User: The target is the acyl-coenzyme A thioesterase 13-like protein from Tribolium.

Target sequence: MPSQNVSKLFYKHISTKGFSRVVDKSKLSFIGDGKCTAFLKIDEAQINHLGYLHGGFSATLVDCFSSLALLTKCSDAFVTTDMHLSYLKGAKVGQEIVINGFVVKIGKKLAFLETTICDKDTNKMLVKGTQTSFIIN

Starting binder: MKDDKKDKKDDDSDLIKDQKKNLKNAEKVLEIFKKRKSKTSDPQFKRLLEFFIEWLPRQIKEQKEILKELEEEEKS

The two are predicted to dock like this:
Amino acid sequence: MPSQNVSKLFYKHISTKGFSRVVDKSKLSFIGDGKCTAFLKIDEAQINHLGYLHGGFSATLVDCFSSLALLTKCSDAFVTTDMHLSYLKGAKVGQEIVINGFVVKIGKKLAFLETTICDKDTNKMLVKGTQTSFIIN
Amino acid sequence: MKDDKKDKKDDDSDLIKDQKKNLKNAEKVLEIFKKRKSKTSDPQFKRLLEFFIEWLPRQIKEQKEILKELEEEEKS
Repeated sequence: MPSQNVSKLFYKHISTKGFSRVVDKSKLSFIGDGKCTAFLKIDEAQINHLGYLHGGFSATLVDCFSSLALLTKCSDAFVTTDMHLSYLKGAKVGQEIVINGFVVKIGKKLAFLETTICDKDTNKMLVKGTQTSFIIN
Repeated sequence: MKDDKKDKKDDDSDLIKDQKKNLKNAEKVLEIFKKRKSKTSDPQFKRLLEFFIEWLPRQIKEQKEILKELEEEEKS
């Protein structure tokens, strides 16, 4: 019982803090109809010890922008149930990325979401994320 | 009419037109989120909406400033 409460509280704290980091520095380009696009220039705070975009920060981007996309198309509350990320190419400080979140499908109980992270200049895909959310209705 | 459609006027620029549309969409979304916040009793969902309701106005303000700069640049 105490361990379950600690895990739930820990997840909430990390998700809120991670969203703040993402949205504080990202610049929204488009939002609506189950889609959103934002730009972000990578800085030192978002890099792992190898000098590349931190995988945990990428996961926060995917969760944040997938959830934002779903908010534009789903009137019910929802919670993330799983995420799958493919880390295809690294990104370095000073690189600008494009984050595209979109709703793939909304059923009665589940929403299927995708967020891609690409290099703004080359359009090469850096991260592909898929996500499932449970709709609370 | 065919004098190089690249002569940039504020209302005829594809970039400016797209930015105006995107700004309108963001304003509509903000109002939708505010309405949903007033109707939901789920505290976690309310907190998610509050987060974006705080973030979107700052994005909209920045988008308006960018649009204004683009319109001024076309006058040059």

Advisor: All the structures and changes in binding discussed here come from prediction, not measurement.

User: The first candidate is Gln59Tyr, in the binder's second helix. What happens?

Advisor: Gln59 rests against target Leu28, a strand residue, and hydrogen-bonds to its backbone. Replacing it gives a large predicted loss. The tyrosine variant cannot be placed on the target with confidence, so its contacts are unknown. A rigid aromatic ring probably cannot reproduce the bond that the slimmer amide makes to the strand.

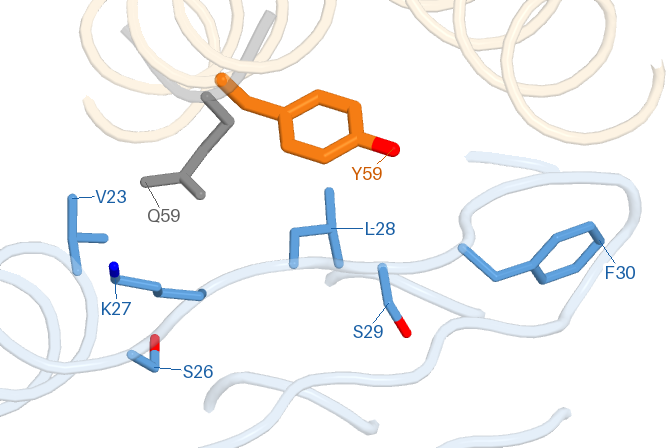
Gln59Tyr, with the old side chain in gray, the new one in orange and target residues, including Lys27, Leu28 and Ser29, in blue. The close-ups each come from a single predicted structure, whose polar contacts are dashed; the description keeps to bonds found in a majority of the models.

User: What about Asp42Ser, in the loop between the binder's helices?

Advisor: Asp42 lies against target Ala77. The predicted effect is neutral, and the parent sequence stays. Serine makes no lasting contact, while small adjustments appear elsewhere, such as binder Leu48 reaching target Ser67. The aspartate's contact seems dispensable.

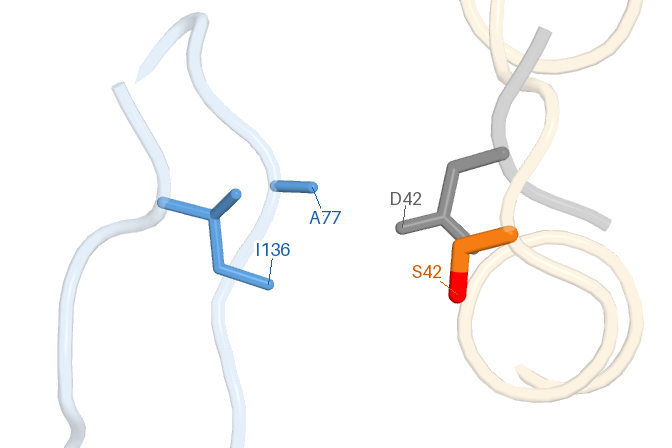
Asp42Ser, shown with target Ala77 and Ile136.

User: Binder Trp55, in the second helix, touches target Val23, Leu28 and Leu68 and hydrogen-bonds to the Val23 backbone. How does Trp55Phe fare?

Advisor: It scores below the parent sequence. Phenylalanine meets target Val23 and Asp24 but no longer reaches either leucine, and binder residues 48 and 51 lose touch with target Phe19. The smaller ring also lacks the indole NH, so the backbone bond disappears. Both the breadth of tryptophan and its hydrogen-bond donor probably matter here.

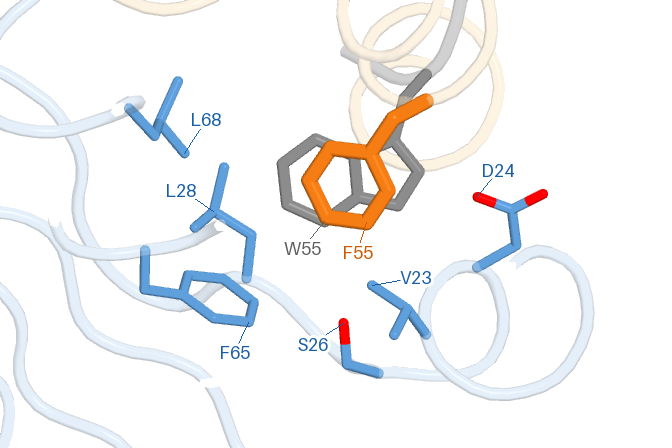
Trp55Phe, with target residues including Val23, Asp24, Leu28 and Leu68.

User: And Phe45His, near the start of the second helix?

Advisor: Phe45 sits against target Leu71, Asp76, Ala77 and Phe78. The change brings a large predicted gain, and this candidate becomes the parent sequence. Histidine keeps only the contact with Ala77, so the contacts do not explain the result. Possibly a smaller, more polar ring is more comfortable beside this target loop, which includes Ser75 and Asp76.

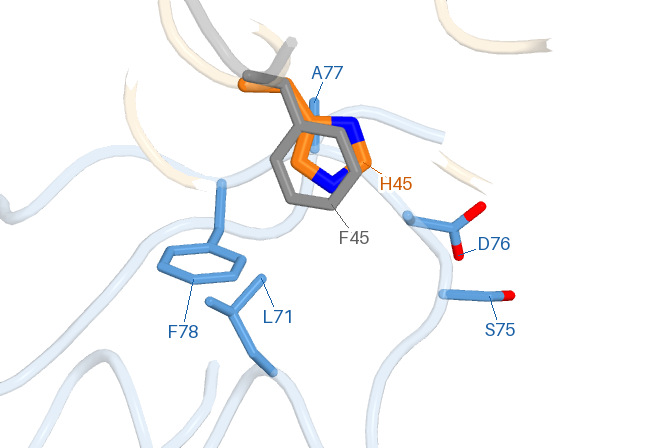
Phe45His, beside target Leu71, Asp76, Ala77 and Phe78.

User: With His45 in place, what does Phe33Lys do?

Advisor: Phe33, in the binder's first helix, covers Leu68, Leu71 and Thr72 on a target helix. The modelled interface deteriorates sharply, and the change is dropped. No reliable binding arrangement emerges for the lysine variant. The likely cause is that a flexible, charged side chain replaces a flat hydrophobic ring on a largely nonpolar patch.

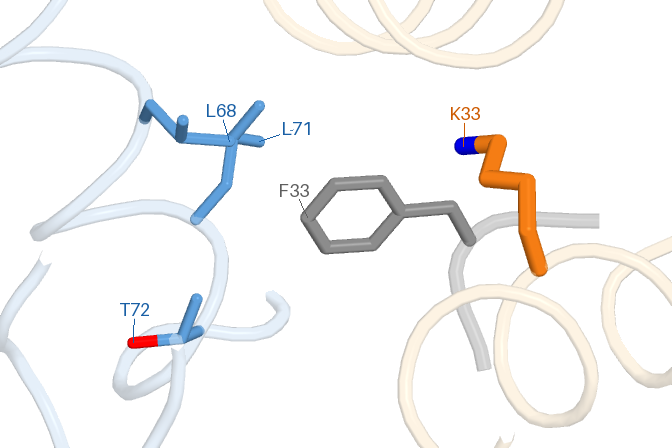
Phe33Lys, with the variant overlaid on the earlier design's pose, near target Leu68, Leu71 and Thr72.

User: Binder Phe52 reaches from the second helix to target Cys64, Leu68 and Leu71. What is the result of Phe52Arg?

Advisor: It is predicted to destabilize the complex severely, leaving the binder's placement uncertain. Burying arginine among those residues would strip water from its charge without offering an acidic partner, which plausibly accounts for the loss. Phe52 stays, sharing the two target leucines with binder Phe33.

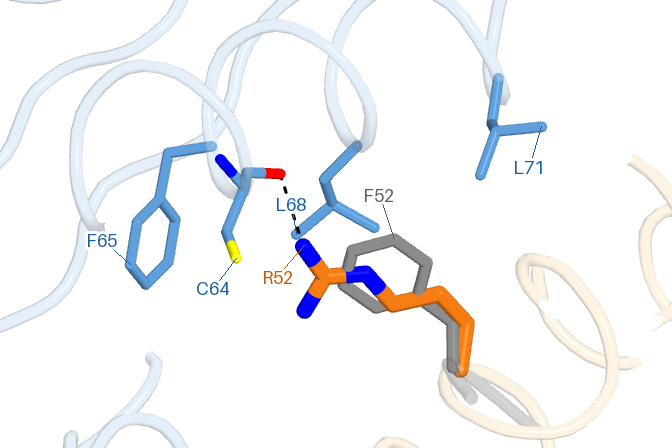
Phe52Arg, shown with target Cys64, Phe65, Leu68 and Leu71.

User: Does the charge reversal Arg47Asp, in the same helix, make a difference?

Advisor: Arg47 has no consistent target contact in the parent sequence. The candidate scores about level with it and is not kept. Aspartate only grazes target Thr16. Although arginine lies near the like-charged target Lys12 in the starting model, aspartate forms no salt bridge with that lysine, and charge here seems to count for little.

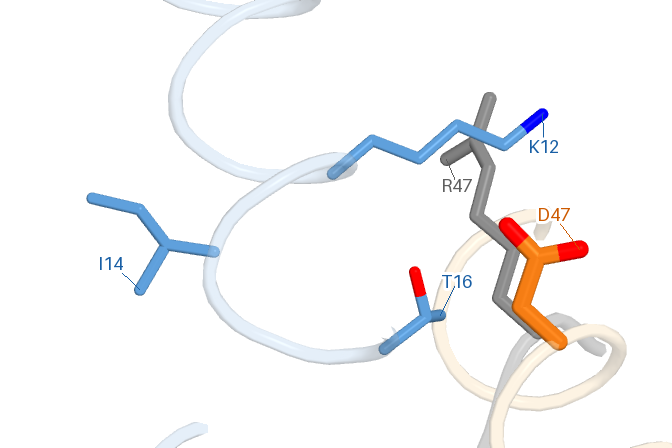
Arg47Asp, near target Lys12, Ile14 and Thr16.

User: How about Phe51Leu, a turn further along?

Advisor: In the parent sequence, Phe51 contacts target Ile14, Ser20 and Val23. The candidate scores above it, so Leu51 is carried forward alongside His45. Leucine keeps Ser20 and Val23 and exchanges Ile14 for Phe19, while binder Trp55 gains a contact with target Ser26. A smaller side chain that is still hydrophobic may settle more snugly against this target helix.

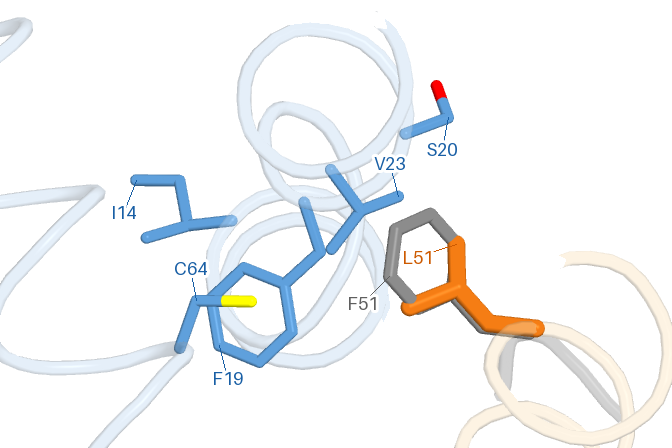
Phe51Leu, with target residues including Ile14, Phe19, Ser20 and Val23.

User: What does Asp12Leu do, early in the binder's first helix?

Advisor: Asp12 makes no regular contact with the target. Predicted binding is essentially unchanged, and the parent sequence stands. Leucine finds no partner either, and added hydrophobicity presumably achieves little without a target surface within reach.

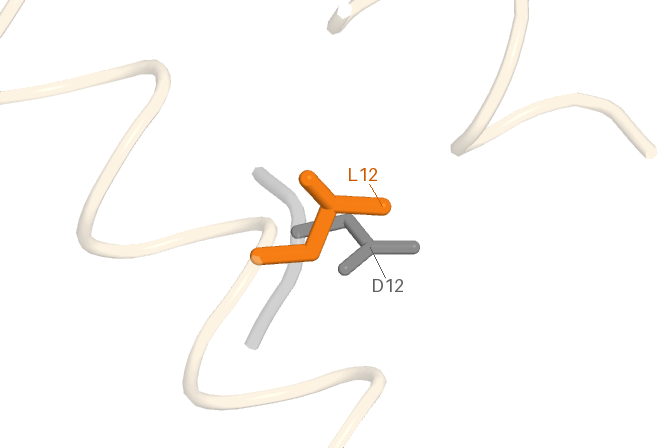
Asp12Leu, with no target residue near enough to draw.

User: Gln63, in the binder's second helix, hydrogen-bonds to the backbone of target Leu28. What follows from Gln63Leu?

Advisor: There is no appreciable predicted gain or loss, and glutamine is retained. Leucine cannot form that bond and only brushes target Leu28 and Ser29, while binder Asn22 picks up a contact with target Phe30. The bond appears expendable, perhaps because binder Gln59 also holds the Leu28 backbone.

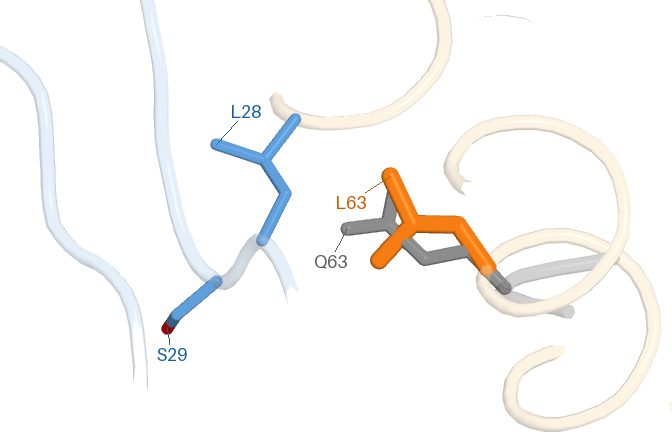
Gln63Leu, beside target Leu28 and Ser29.

User: And Ile66Ser, further down that helix?

Advisor: Ile66 has no persistent partner on the target. The modelled interface holds steady, and the change is not adopted. Serine does not engage the target either, suggesting that this position lies beyond the binding surface.

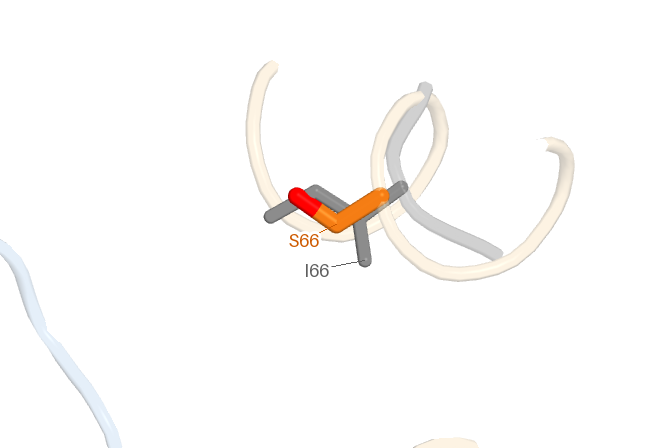
Ile66Ser, with no target residue close enough to show.

User: Asn25, in the binder's first helix, lightly touches target Phe30 and Ile31. How does Asn25Ala compare?

Advisor: The two score much the same, so the parent sequence is kept. Alanine retains a glancing contact with Ile31. The asparagine amide probably contributes little at this edge of the interface.

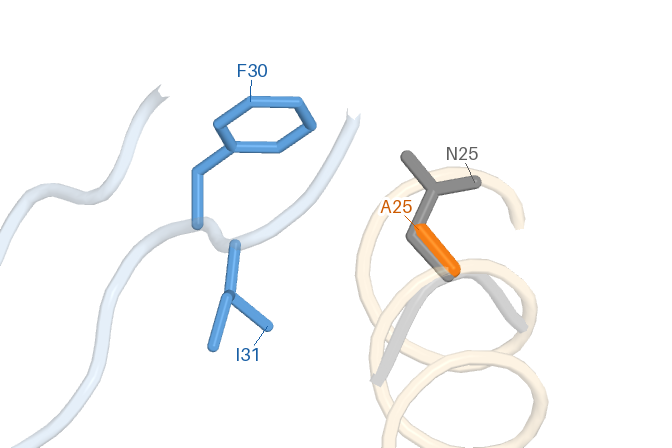
Asn25Ala, next to target Phe30 and Ile31.

User: What about its neighbor, with Ala26Val?

Advisor: Binder Ala26 just reaches target Leu28 and Ile31. The predicted effect is negative, and alanine stays. Valine presses more fully against both residues, but binder Val29 loses its contact with target Thr72. The branched side chain may act as a wedge in a tight space, and valine is also less suited to a helix. Closer contact at one position need not help the whole interface.

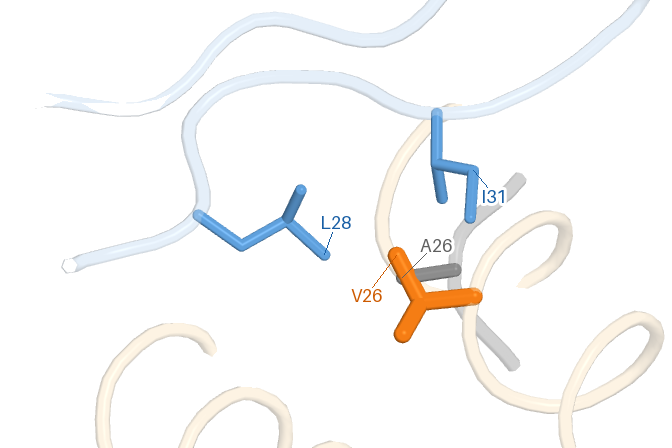
Ala26Val, shown with target Leu28 and Ile31.

User: Does Lys6Ala, near the binder's N-terminus, have an effect?

Advisor: Lys6 forms no stable contact with the target. The predicted effect is negligible, and the change is left out. Alanine is likewise out of reach. Binder Leu51 loses its contact with target Val23 in this model, but that distant shift has no evident link to the substitution.

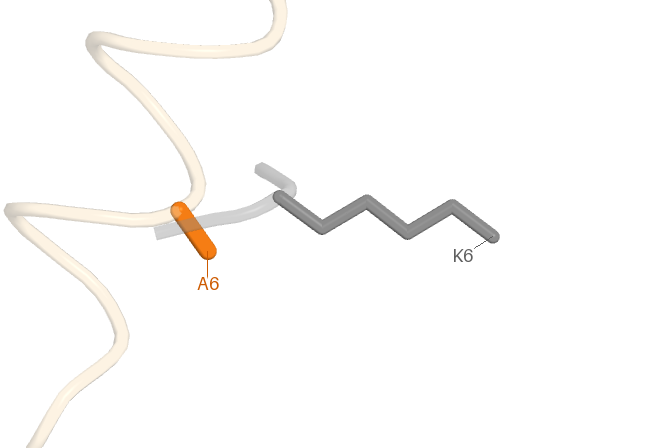
Lys6Ala, with the old binder overlaid on the new pose and no target residue near enough to draw.

User: And Lys2Asn, at the beginning of the first helix?

Advisor: Lys2 also lacks a steady target partner. This candidate scores on a par with the parent sequence, which remains in place. Asparagine gains no contact, so this end of the binder seems to play little part in recognition.

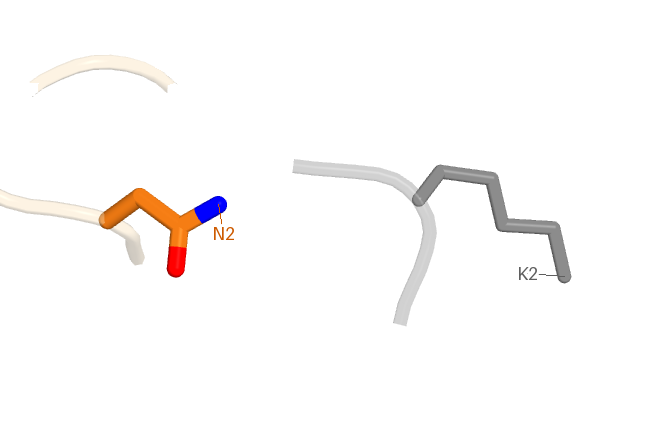
Lys2Asn, with the old binder superimposed on the new pose and no target residue close enough to show.

User: In the second helix, binder Leu48 nestles against target Phe19, Leu71 and Phe78. What comes of Leu48Glu?

Advisor: The modelled interface deteriorates, so leucine is kept. Glutamate only skims target Phe19, Ser67 and Phe78, and neighboring binder Leu49 loses its hold on target Leu71. A carboxylate is probably a poor match for this aromatic and aliphatic hollow, where leucine can be buried without an unpaired charge.

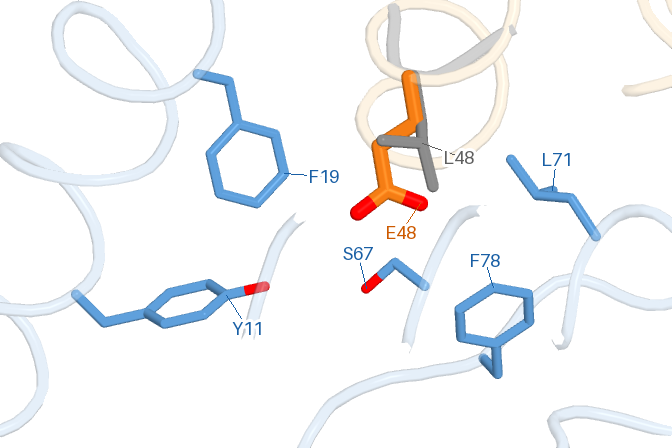
Leu48Glu, among target residues including Phe19, Ser67, Leu71 and Phe78.

User: Returning to binder Ala26 and its light contacts with target Leu28 and Ile31, what does Ala26Ser give?

Advisor: It is predicted to leave the complex about as stable as before, and is not carried forward. Serine touches the same residues just as lightly, although binder Gln63 loses its bond to the Leu28 backbone. Taken with the valine result, this suggests that small size matters more here than polarity.

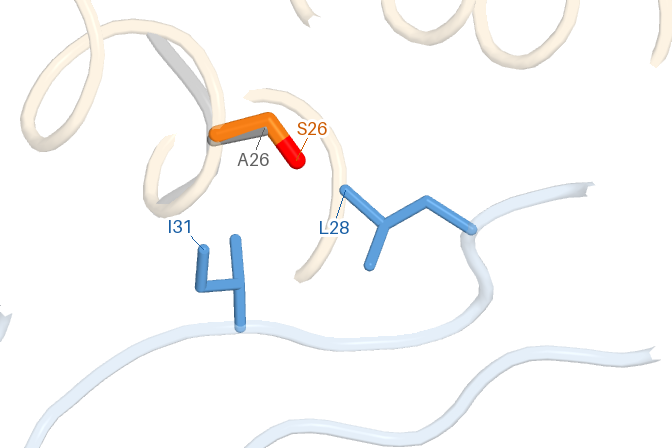
Ala26Ser, beside target Leu28 and Ile31.

User: Binder Leu51 currently lies on target Phe19, Ser20 and Val23. How does Leu51Glu do?

Advisor: The result is a predicted loss. Glutamate contacts target Gly18 and Ser20 and hydrogen-bonds to both the backbone and side chain of Ser20, but it gives up Phe19 and Val23. The new bonds apparently do not repay the lost hydrophobic contact and the cost of partly burying a charge. Of the three residues compared here, the compact, nonpolar leucine fares best.

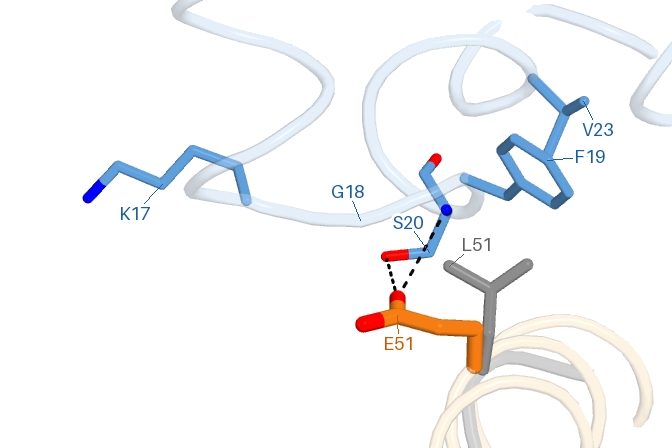
Leu51Glu, with target residues including Gly18, Phe19, Ser20 and Val23.

User: Which design comes out best overall?

Advisor: The one carrying Phe45His/Phe51Leu, which scores far above the starting binder and has a confidently modelled interface.

Its sequence is: MKDDKKDKKDDDSDLIKDQKKNLKNAEKVLEIFKKRKSKTSDPQHKRLLELFIEWLPRQIKEQKEILKELEEEEKS

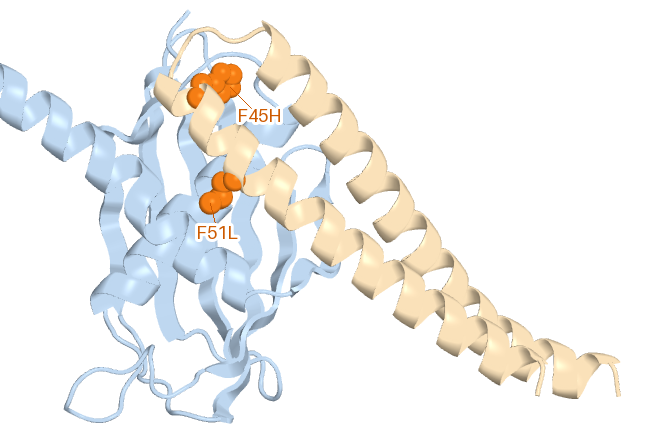
The whole final complex, with the target in pale blue, the binder in pale orange and the side chains that differ from the start as orange spheres.

User: So what does this target want from a binder?

Advisor: The predictions favor a hydrophobic center. Binder Phe33 and Phe52 cover target Leu68 and Leu71, Leu48 sits against target Phe19, Leu71 and Phe78, and Leu51 meets target Phe19 and Val23. A charged replacement at any of these four positions gives a predicted loss, largest at 33 and 52.

Beside that center, the models favor side chains that combine packing with hydrogen bonds to the target's backbone: tryptophan at binder position 55, reaching target Val23 and Ser26, and glutamine at 59, reaching target Leu28. Binder Asn22 and Arg36 also bond to the target's backbone, and binder Arg58 and Glu62 form salt bridges with target Asp24 and Lys27, though these four are untested.

Extra bulk is no sure advantage. On the binder, histidine is preferred to phenylalanine at 45, leucine to phenylalanine at 51, and alanine or serine to valine at 26. Positions 2, 6, 12, 25, 42, 47, 63 and 66 tolerate the substitutions tried. What the predictions advise against is charge on the hydrophobic face, crowding at 26, and giving up the hydrogen-bonding side chains at 55 and 59.